# Fitting a nanobody to a DUF167 protein

The target, a DUF167 domain-containing protein from Chloroflexota, presents a site where nonpolar side chains lie among charged ones and stretches of polar backbone. A binder has to cover the greasy parts without stripping water from polar groups that it cannot pair with. The structures and binding effects described here all come from computation, and none is an experimental finding.

Target sequence: MSEPRLHNGKKGAALTVRVVPGSEKDGIVAVLKDGTLKVGVQAQGEAVNNALLAFLAELFEVPVTKFEIVAGASGVDKLISVLDVDVQTVQEKVFARLQ

Starting nanobody: EVQLVESGGGLVQPGGSLRLSCAASGRTDNTGIMAWFRQAPGQEREFVAGIYLSLGIPLYADSVRGRFTNSRDNSKNTLYLQMNSLRAEDTAVYYCAAIELNEEGEVRSLNDPKYWGQGTLVTVSS

Backbone model:
Amino acid sequence: MSEPRLHNGKKGAALTVRVVPGSEKDGIVAVLKDGTLKVGVQAQGEAVNNALLAFLAELFEVPVTKFEIVAGASGVDKLISVLDVDVQTVQEKVFARLQ
Amino acid sequence: EVQLVESGGGLVQPGGSLRLSCAASGRTDNTGIMAWFRQAPGQEREFVAGIYLSLGIPLYADSVRGRFTNSRDNSKNTLYLQMNSLRAEDTAVYYCAAIELNEEGEVRSLNDPKYWGQGTLVTVSS
Repeated sequence: MSEPRLHNGKKGAALTVRVVPGSEKDGIVAVLKDGTLKVGVQAQGEAVNNALLAFLAELFEVPVTKFEIVAGASGVDKLISVLDVDVQTVQEKVFARLQ
Repeated sequence: EVQLVESGGGLVQPGGSLRLSCAASGRTDNTGIMAWFRQAPGQEREFVAGIYLSLGIPLYADSVRGRFTNSRDNSKNTLYLQMNSLRAEDTAVYYCAAIELNEEGEVRSLNDPKYWGQGTLVTVSS
């Protein structure tokens, strides 16, 4: 998973994500040993980042405007920050979404 | 290769507490998930609680959050489930289970444990 990051004095979390573009549906594919989230999105190409953030916003029930791709915007391995959510809530929602 | 043995089940009144134990043997790594499932009569087994071992992340089903606490004693390779504020609907056989990483080093589902214990009965009745 990720360690919290303060942004303007607010609580937040950082996520390591490996996105899988062109998946059959948007969803959590797996959790890796180091806590990296493997996330599938149906989108391909330049739509991938927006689809990924929209999915995470829906999953964590946090507006998409609270997310930022901090690193890896052009690749599949991304570091993403999200405000107004704590790490434990992020972890629980991720594992609850696994099949 | 991995064996799981539960203990601590019994009869308890609503509002009471019980502590379950799961002793694991043969386990040598610290990966995957050690979990508790339960099965009430006529129902499917359901995930109750677990620990994602490499990161120590506790996991809880919504129905038990705030009432149950899981923990692990690594020196004894033992998983515990402290059950507080018990209700009649918590009546079930409770199973310890181990979910391993797949060949790619991933957990893809909570519902496919590789190893199961024999279960311990918890009855909540007035």

Numbering is sequential along each chain and follows no antibody scheme. CDR1, CDR2 and CDR3 are the nanobody's binding loops. Each variant is compared with the baseline, the best design so far. The starting design has no reliably modelled position on the target.

## 1. E100L

The binder's Glu100, in CDR3, becomes leucine. Without a dependable starting complex, the glutamate has no known partner. The result is a predicted gain, and E100L enters the baseline. Leu100 makes no consistent target contact, so the benefit is presumably indirect, perhaps through the shape of the loop.

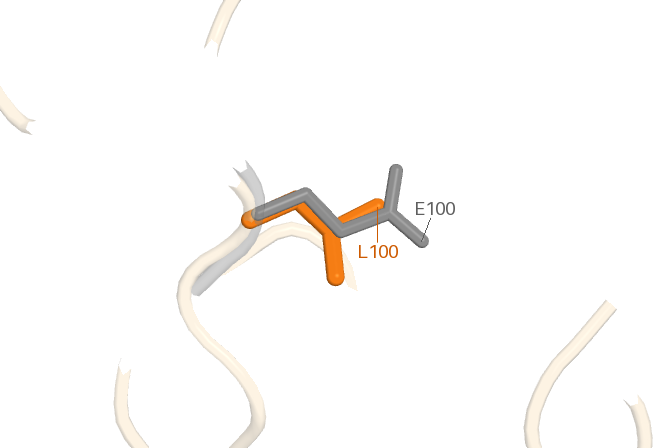
E100L with no target residue close enough to draw; in the close-ups, old side chains are gray, new ones orange and target residues blue. These views use one predicted model apiece and draw its polar contacts as dashes; the text counts only contacts that most of the models share.

## 2. Y52R and L59R

Two CDR2 residues become arginine. Tyr52 rests against the target's Val31 and Phe95 and hydrogen-bonds to the Leu32 backbone, while Leu59 also lies against Phe95. The variant is a far poorer predicted binder and cannot be placed reliably. Charged groups probably suit this nonpolar patch badly, though the two changes cannot be judged separately.

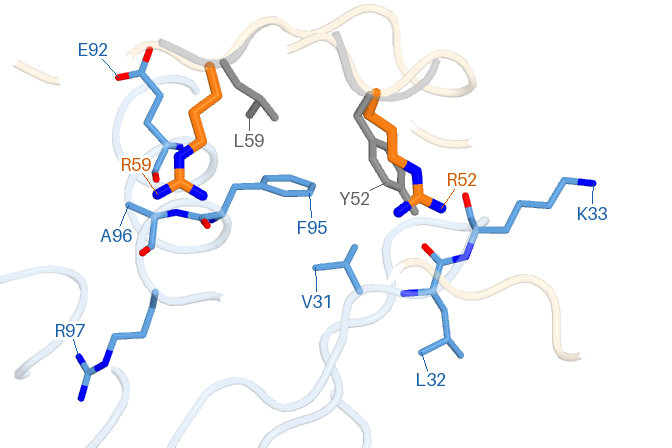
Y52R and L59R laid onto the baseline pose, near target residues including Val31, Leu32 and Phe95.

## 3. G105W

Tryptophan replaces Gly105 in CDR3, whose backbone hydrogen-bonds to that of the target's Lys33. The modelled interaction gets much weaker, and no dependable complex emerges. Backbone pairing needs a close approach, which a large indole ring could obstruct.

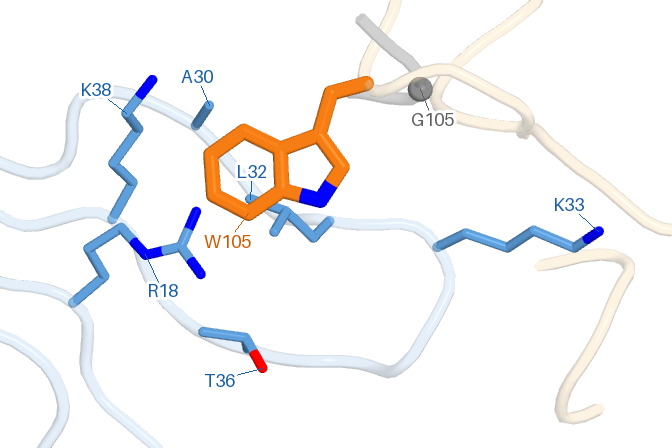
G105W laid onto the baseline pose, with target residues including Leu32, Lys33 and Lys38.

## 4. L101F

Leu101 in CDR3, which leans on the target's Lys33, becomes phenylalanine. This brings a large predicted gain, and L101F joins the baseline.

Phe101 still lies against Lys33. Elsewhere in the binder, Tyr52 gains a hydrogen bond to the target's Val31 backbone, and Ser54 settles against Lys33 as Thr31 loses that contact. A flat ring can cover lysine's hydrocarbon stem and attract its charged tip, which may help seat the neighboring loops.

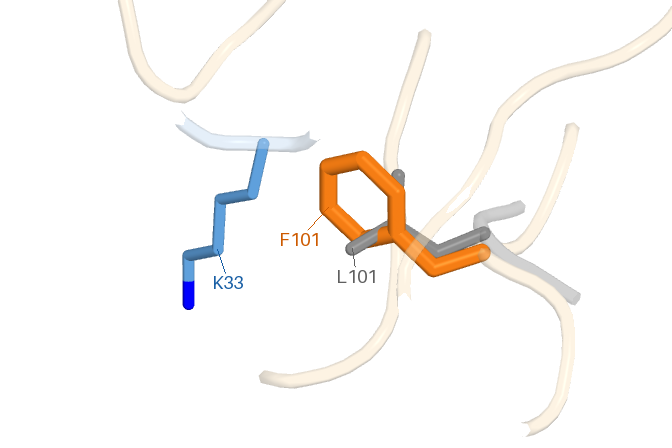
L101F beside the target's Lys33.

## 5. R108G

Arg108 in CDR3 sits near the target's Lys38, another positive charge, and here it becomes glycine. A large predicted loss follows, with no trustworthy placement. Removing a repulsion might seem helpful, so the contacts do not explain this. Arginine may support the loop, or glycine may make it too flexible.

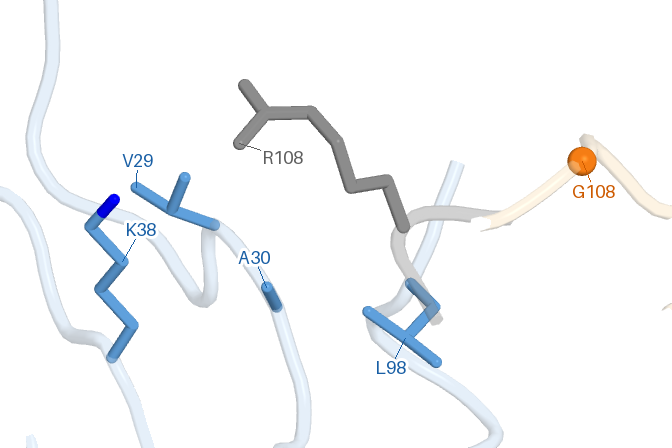
R108G laid onto the baseline pose, near the target's Val29, Ala30, Lys38 and Leu98.

## 6. E106K

Lysine replaces Glu106 in CDR3, which lies across the target's Ala30 and Leu32 and forms a salt bridge with Lys38. The modelled interaction becomes far weaker, and the binder's position is uncertain. The likely cause is that an attraction to Lys38 has become a repulsion.

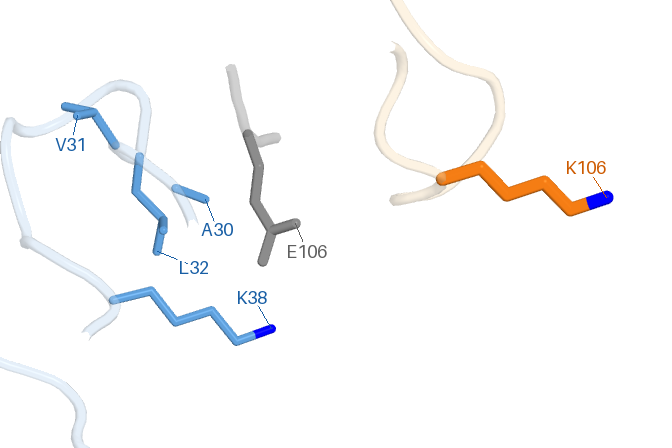
E106K laid onto the baseline pose, with the target's Ala30, Val31, Leu32 and Lys38.

## 7. G105L

Gly105, the backbone partner of the target's Lys33, now becomes leucine. This variant is a much poorer predicted binder and lacks a reliable complex. Leucine is smaller than tryptophan, but it may still crowd the approach or distort the loop.

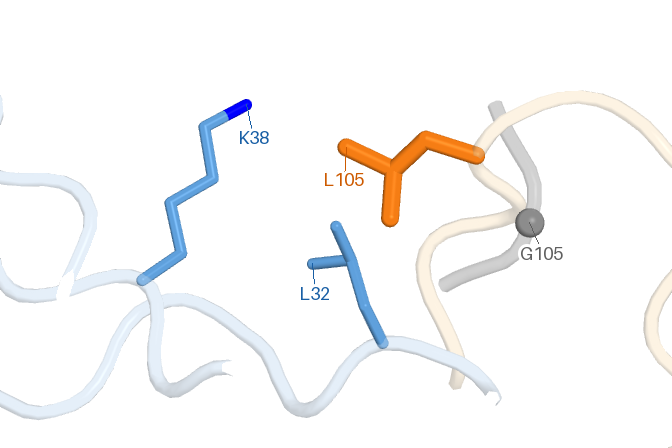
G105L laid onto the baseline pose, near the target's Leu32 and Lys38.

## 8. D29Q and S54E

Asp29 in CDR1, which only grazes the target's Lys33, becomes glutamine. Ser54 in CDR2, which touches Lys33 and hydrogen-bonds to its backbone, becomes glutamate. Together they give a predicted loss.

Gln29 has no consistent contact. Glu54 still touches Lys33, but it loses the hydrogen bond and forms no salt bridge. The binder's Tyr52 also loses its bond to the target's Val31. Serine's short hydroxyl may fit better than a long acid, although D29Q could contribute.

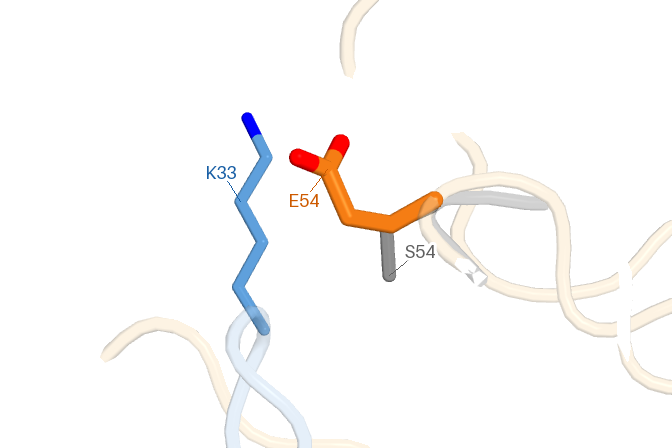
S54E beside the target's Lys33.

## 9. G105S

Serine, a small polar residue, replaces Gly105 where the binder pairs with the target's Lys33 backbone. The predicted loss is large, and the complex is no longer modelled with confidence. Since serine, leucine and tryptophan all fare alike, bulk alone is an unlikely explanation. The loop may need backbone angles that only glycine adopts easily.

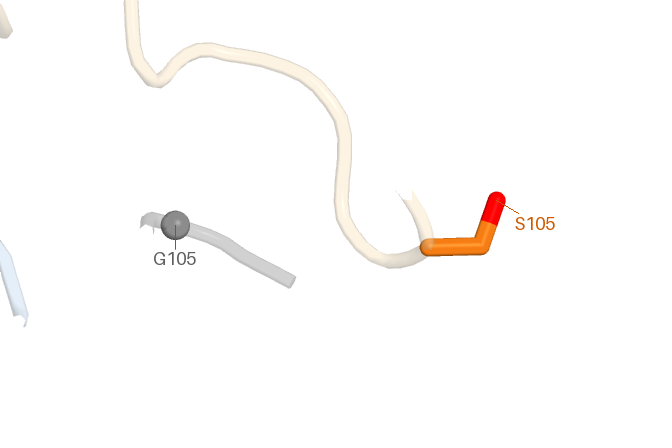
G105S laid onto the baseline pose, with no target residue close enough to draw.

## 10. D29L and R108H

Leucine replaces Asp29, at the fringe of the target's Lys33, and histidine replaces Arg108, near the target's Lys38. The modelled interaction gets much weaker, leaving no dependable placement. Histidine is mostly neutral and should ease the repulsion, so the contacts offer little explanation, and either change could be responsible.

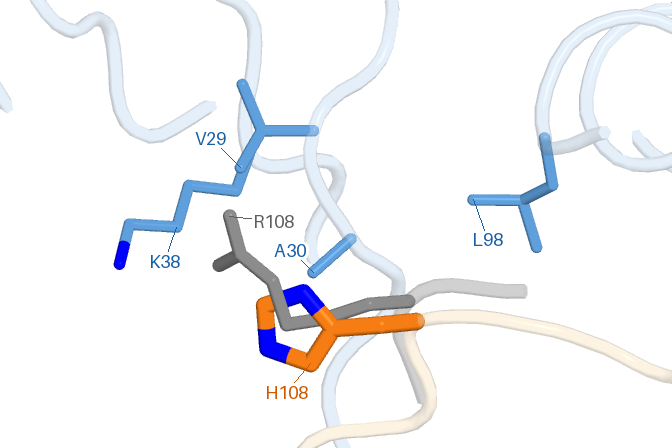
R108H with the target's Val29, Ala30, Lys38 and Leu98.

## 11. N30S and F101L

Asn30 in CDR1, which has no consistent target contact, becomes serine, and Phe101, against the target's Lys33, returns to leucine. The pair makes a far poorer predicted binder.

Ser30 also stays out of contact. Leu101 still touches Lys33, but the binder's Tyr52 loses its bond to the target's Val31 backbone. This mirrors variant 4 and points to the missing ring, though an effect of N30S cannot be excluded.

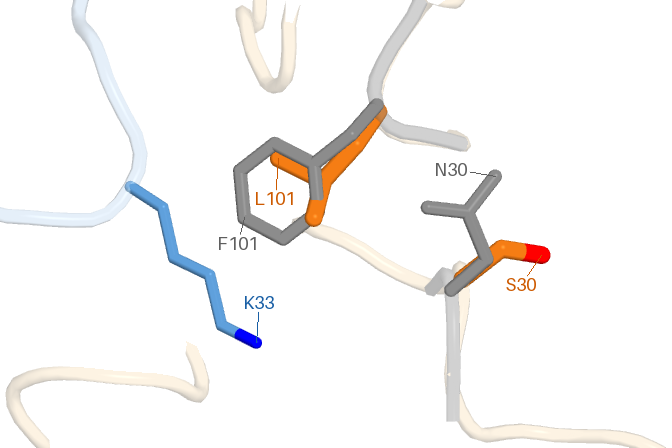
F101L and N30S, with the target's Lys33.

## 12. L110F

Leu110 in CDR3, which lightly brushes the target's Phe95 and Gln99, becomes phenylalanine. The outcome is a large predicted loss. Phe110 makes fuller contact with Phe95, so the contacts alone do not account for it. The rigid ring may disturb how CDR3 sits, a reminder that more contact need not mean a better fit.

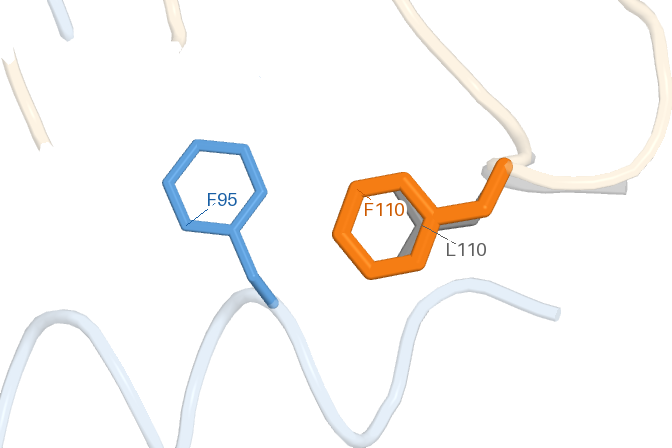
L110F beside the target's Phe95.

## 13. L55A

Alanine replaces Leu55 in CDR2, which skims the target's Lys33, Asp34 and Gly35. The modelled interaction weakens sharply.

Ala55 has only a glancing contact with the target's Gln91. The binder's Ser54 loses both its hydrogen bond and its packing at Lys33, and Tyr52 loses its bond to Val31. Despite its light contacts, leucine seems to hold CDR2 where its neighbors can reach their partners.

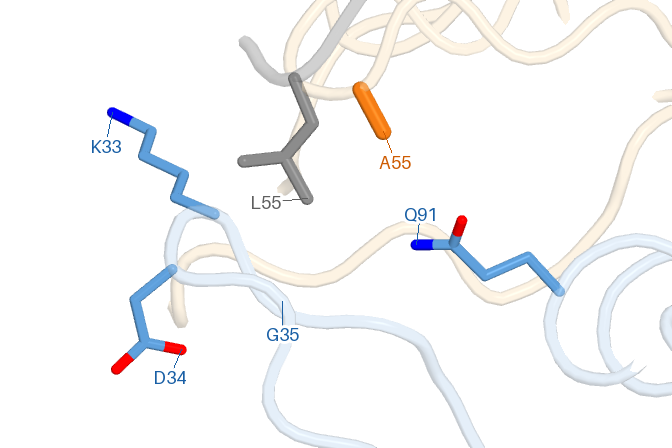
L55A with the target's Lys33, Asp34, Gly35 and Gln91.

## 14. R108W

Arg108, close to the target's Lys38, becomes tryptophan. The variant is a much poorer predicted binder, with no reliable position. Neither tiny glycine nor bulky tryptophan substitutes for arginine, and histidine fares no better in its paired variant. Arginine's flexible reach or its charge may matter in a way the contacts do not reveal.

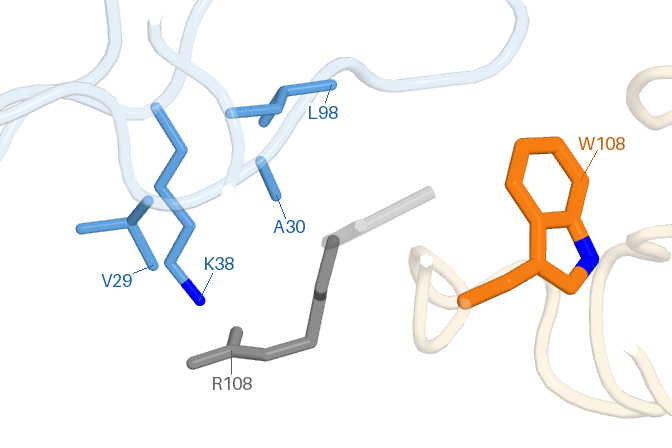
R108W laid onto the baseline pose, near the target's Val29, Ala30, Lys38 and Leu98.

## 15. S54Q and F101N

Ser54 becomes glutamine and Phe101 becomes asparagine. Both original residues touch the target's Lys33, and serine also bonds to its backbone. A large predicted loss results, and the placement becomes uncertain. Removing the ring and the short hydroxyl together probably leaves Lys33 poorly held, but their shares cannot be separated.

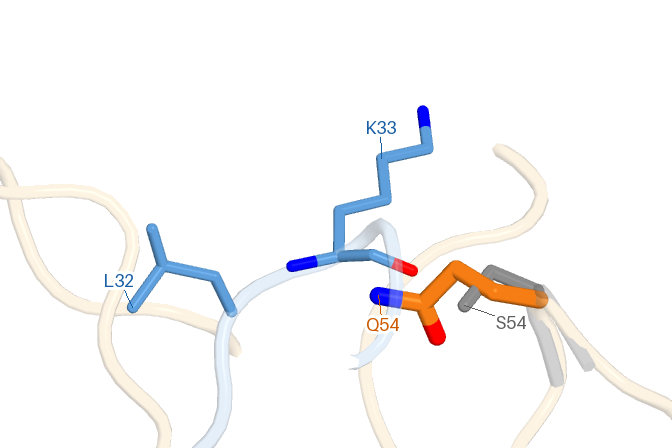
S54Q laid onto the baseline pose, near the target's Leu32 and Lys33.

## 16. I33T

The binder's Ile33, in CDR1, just reaches the target's Phe95 and is changed to threonine. The modelled interaction gets weaker. Thr33 has no consistent contact, and although the binder's Leu110 now meets the target's Leu98, this does not compensate. A shorter, more polar side chain probably covers the edge of Phe95 less well.

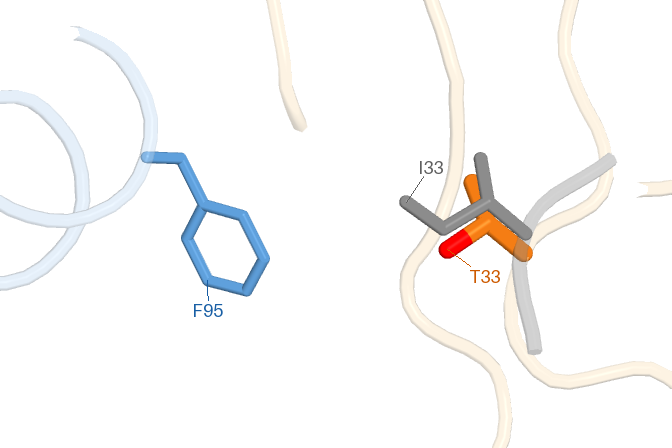
I33T beside the target's Phe95.

## 17. Y52F and S109T

Tyr52 becomes phenylalanine, and Ser109 in CDR3 becomes threonine. The tyrosine lies against the target's Val31 and Phe95 and hydrogen-bonds to the backbone of Val31, Leu32 and Lys33. The serine touches the target's Gln99 and bonds to its backbone. This variant is a better predicted binder, and both changes are kept.

Phe52 gives up the hydrogen bonds but contacts Val31, Lys33 and Phe95. Thr109 keeps the bond to Gln99, though not the packing, and the binder's Asn111 gains a bond to that same backbone. The ring may matter more than the hydroxyl at position 52, and threonine may steady CDR3, but neither change is tested alone.

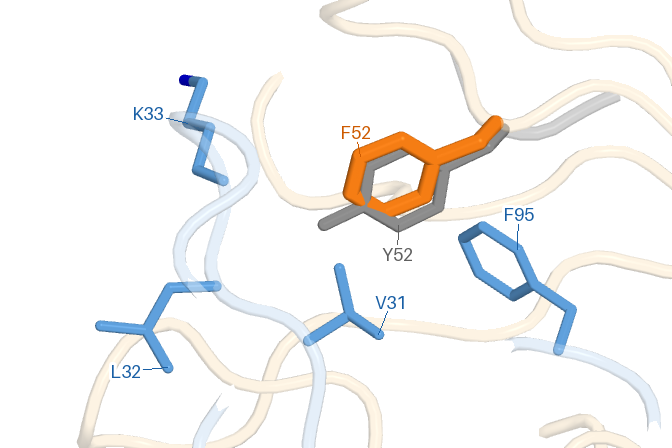
Y52F with the target's Val31, Leu32, Lys33 and Phe95.

## The resulting design

The best design overall is variant 17, which carries Y52F, E100L, L101F and S109T. It is a far better predicted binder than the start, and its interface is modelled with confidence.

Final sequence: EVQLVESGGGLVQPGGSLRLSCAASGRTDNTGIMAWFRQAPGQEREFVAGIFLSLGIPLYADSVRGRFTNSRDNSKNTLYLQMNSLRAEDTAVYYCAAILFNEEGEVRTLNDPKYWGQGTLVTVSS

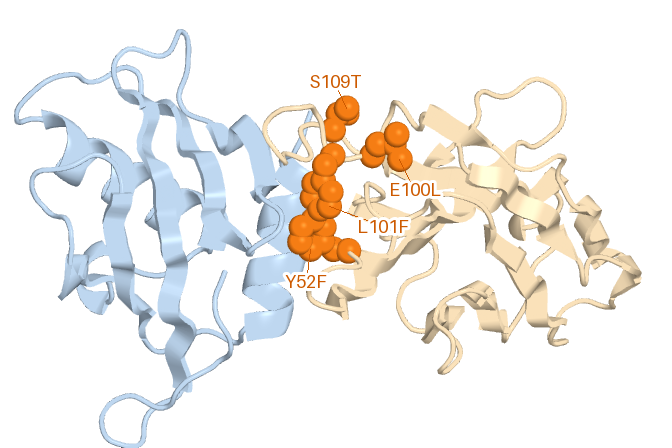
The whole final complex, with the target pale blue, the binder pale orange and the side chains that differ from the start as orange spheres.

## What this target wants from a binder

The predictions favor nonpolar cover for the target's Phe95, supplied by the binder's Ile33, Phe52, Ile57 and Leu59, with Phe52 also reaching Val31. Around the target's Lys33, they favor an aromatic ring at binder position 101, a small hydroxyl at 54 and a supporting leucine at 55.

In CDR3, Gly105 and Val107 pair with the backbone of the target's Lys33 and Val31, while Thr109 and Asn111 bond to the Gln99 backbone. The binder's Glu104 and Glu106 form salt bridges with Lys38, and its framework Arg65 forms one with Glu92. Of these positions, 105 and 106 have the clearest support, for glycine and an acid respectively, while 65, 104, 107 and 111 are untested. Away from direct contact, leucine is preferred to glutamate at 100.

The predictions argue against adding a side chain at binder position 105, reversing the charge at 106, enlarging Leu110 to phenylalanine, or bringing charged or polar replacements to the Phe95 patch. They also favor keeping Arg108, however awkward it looks beside the target's Lys38.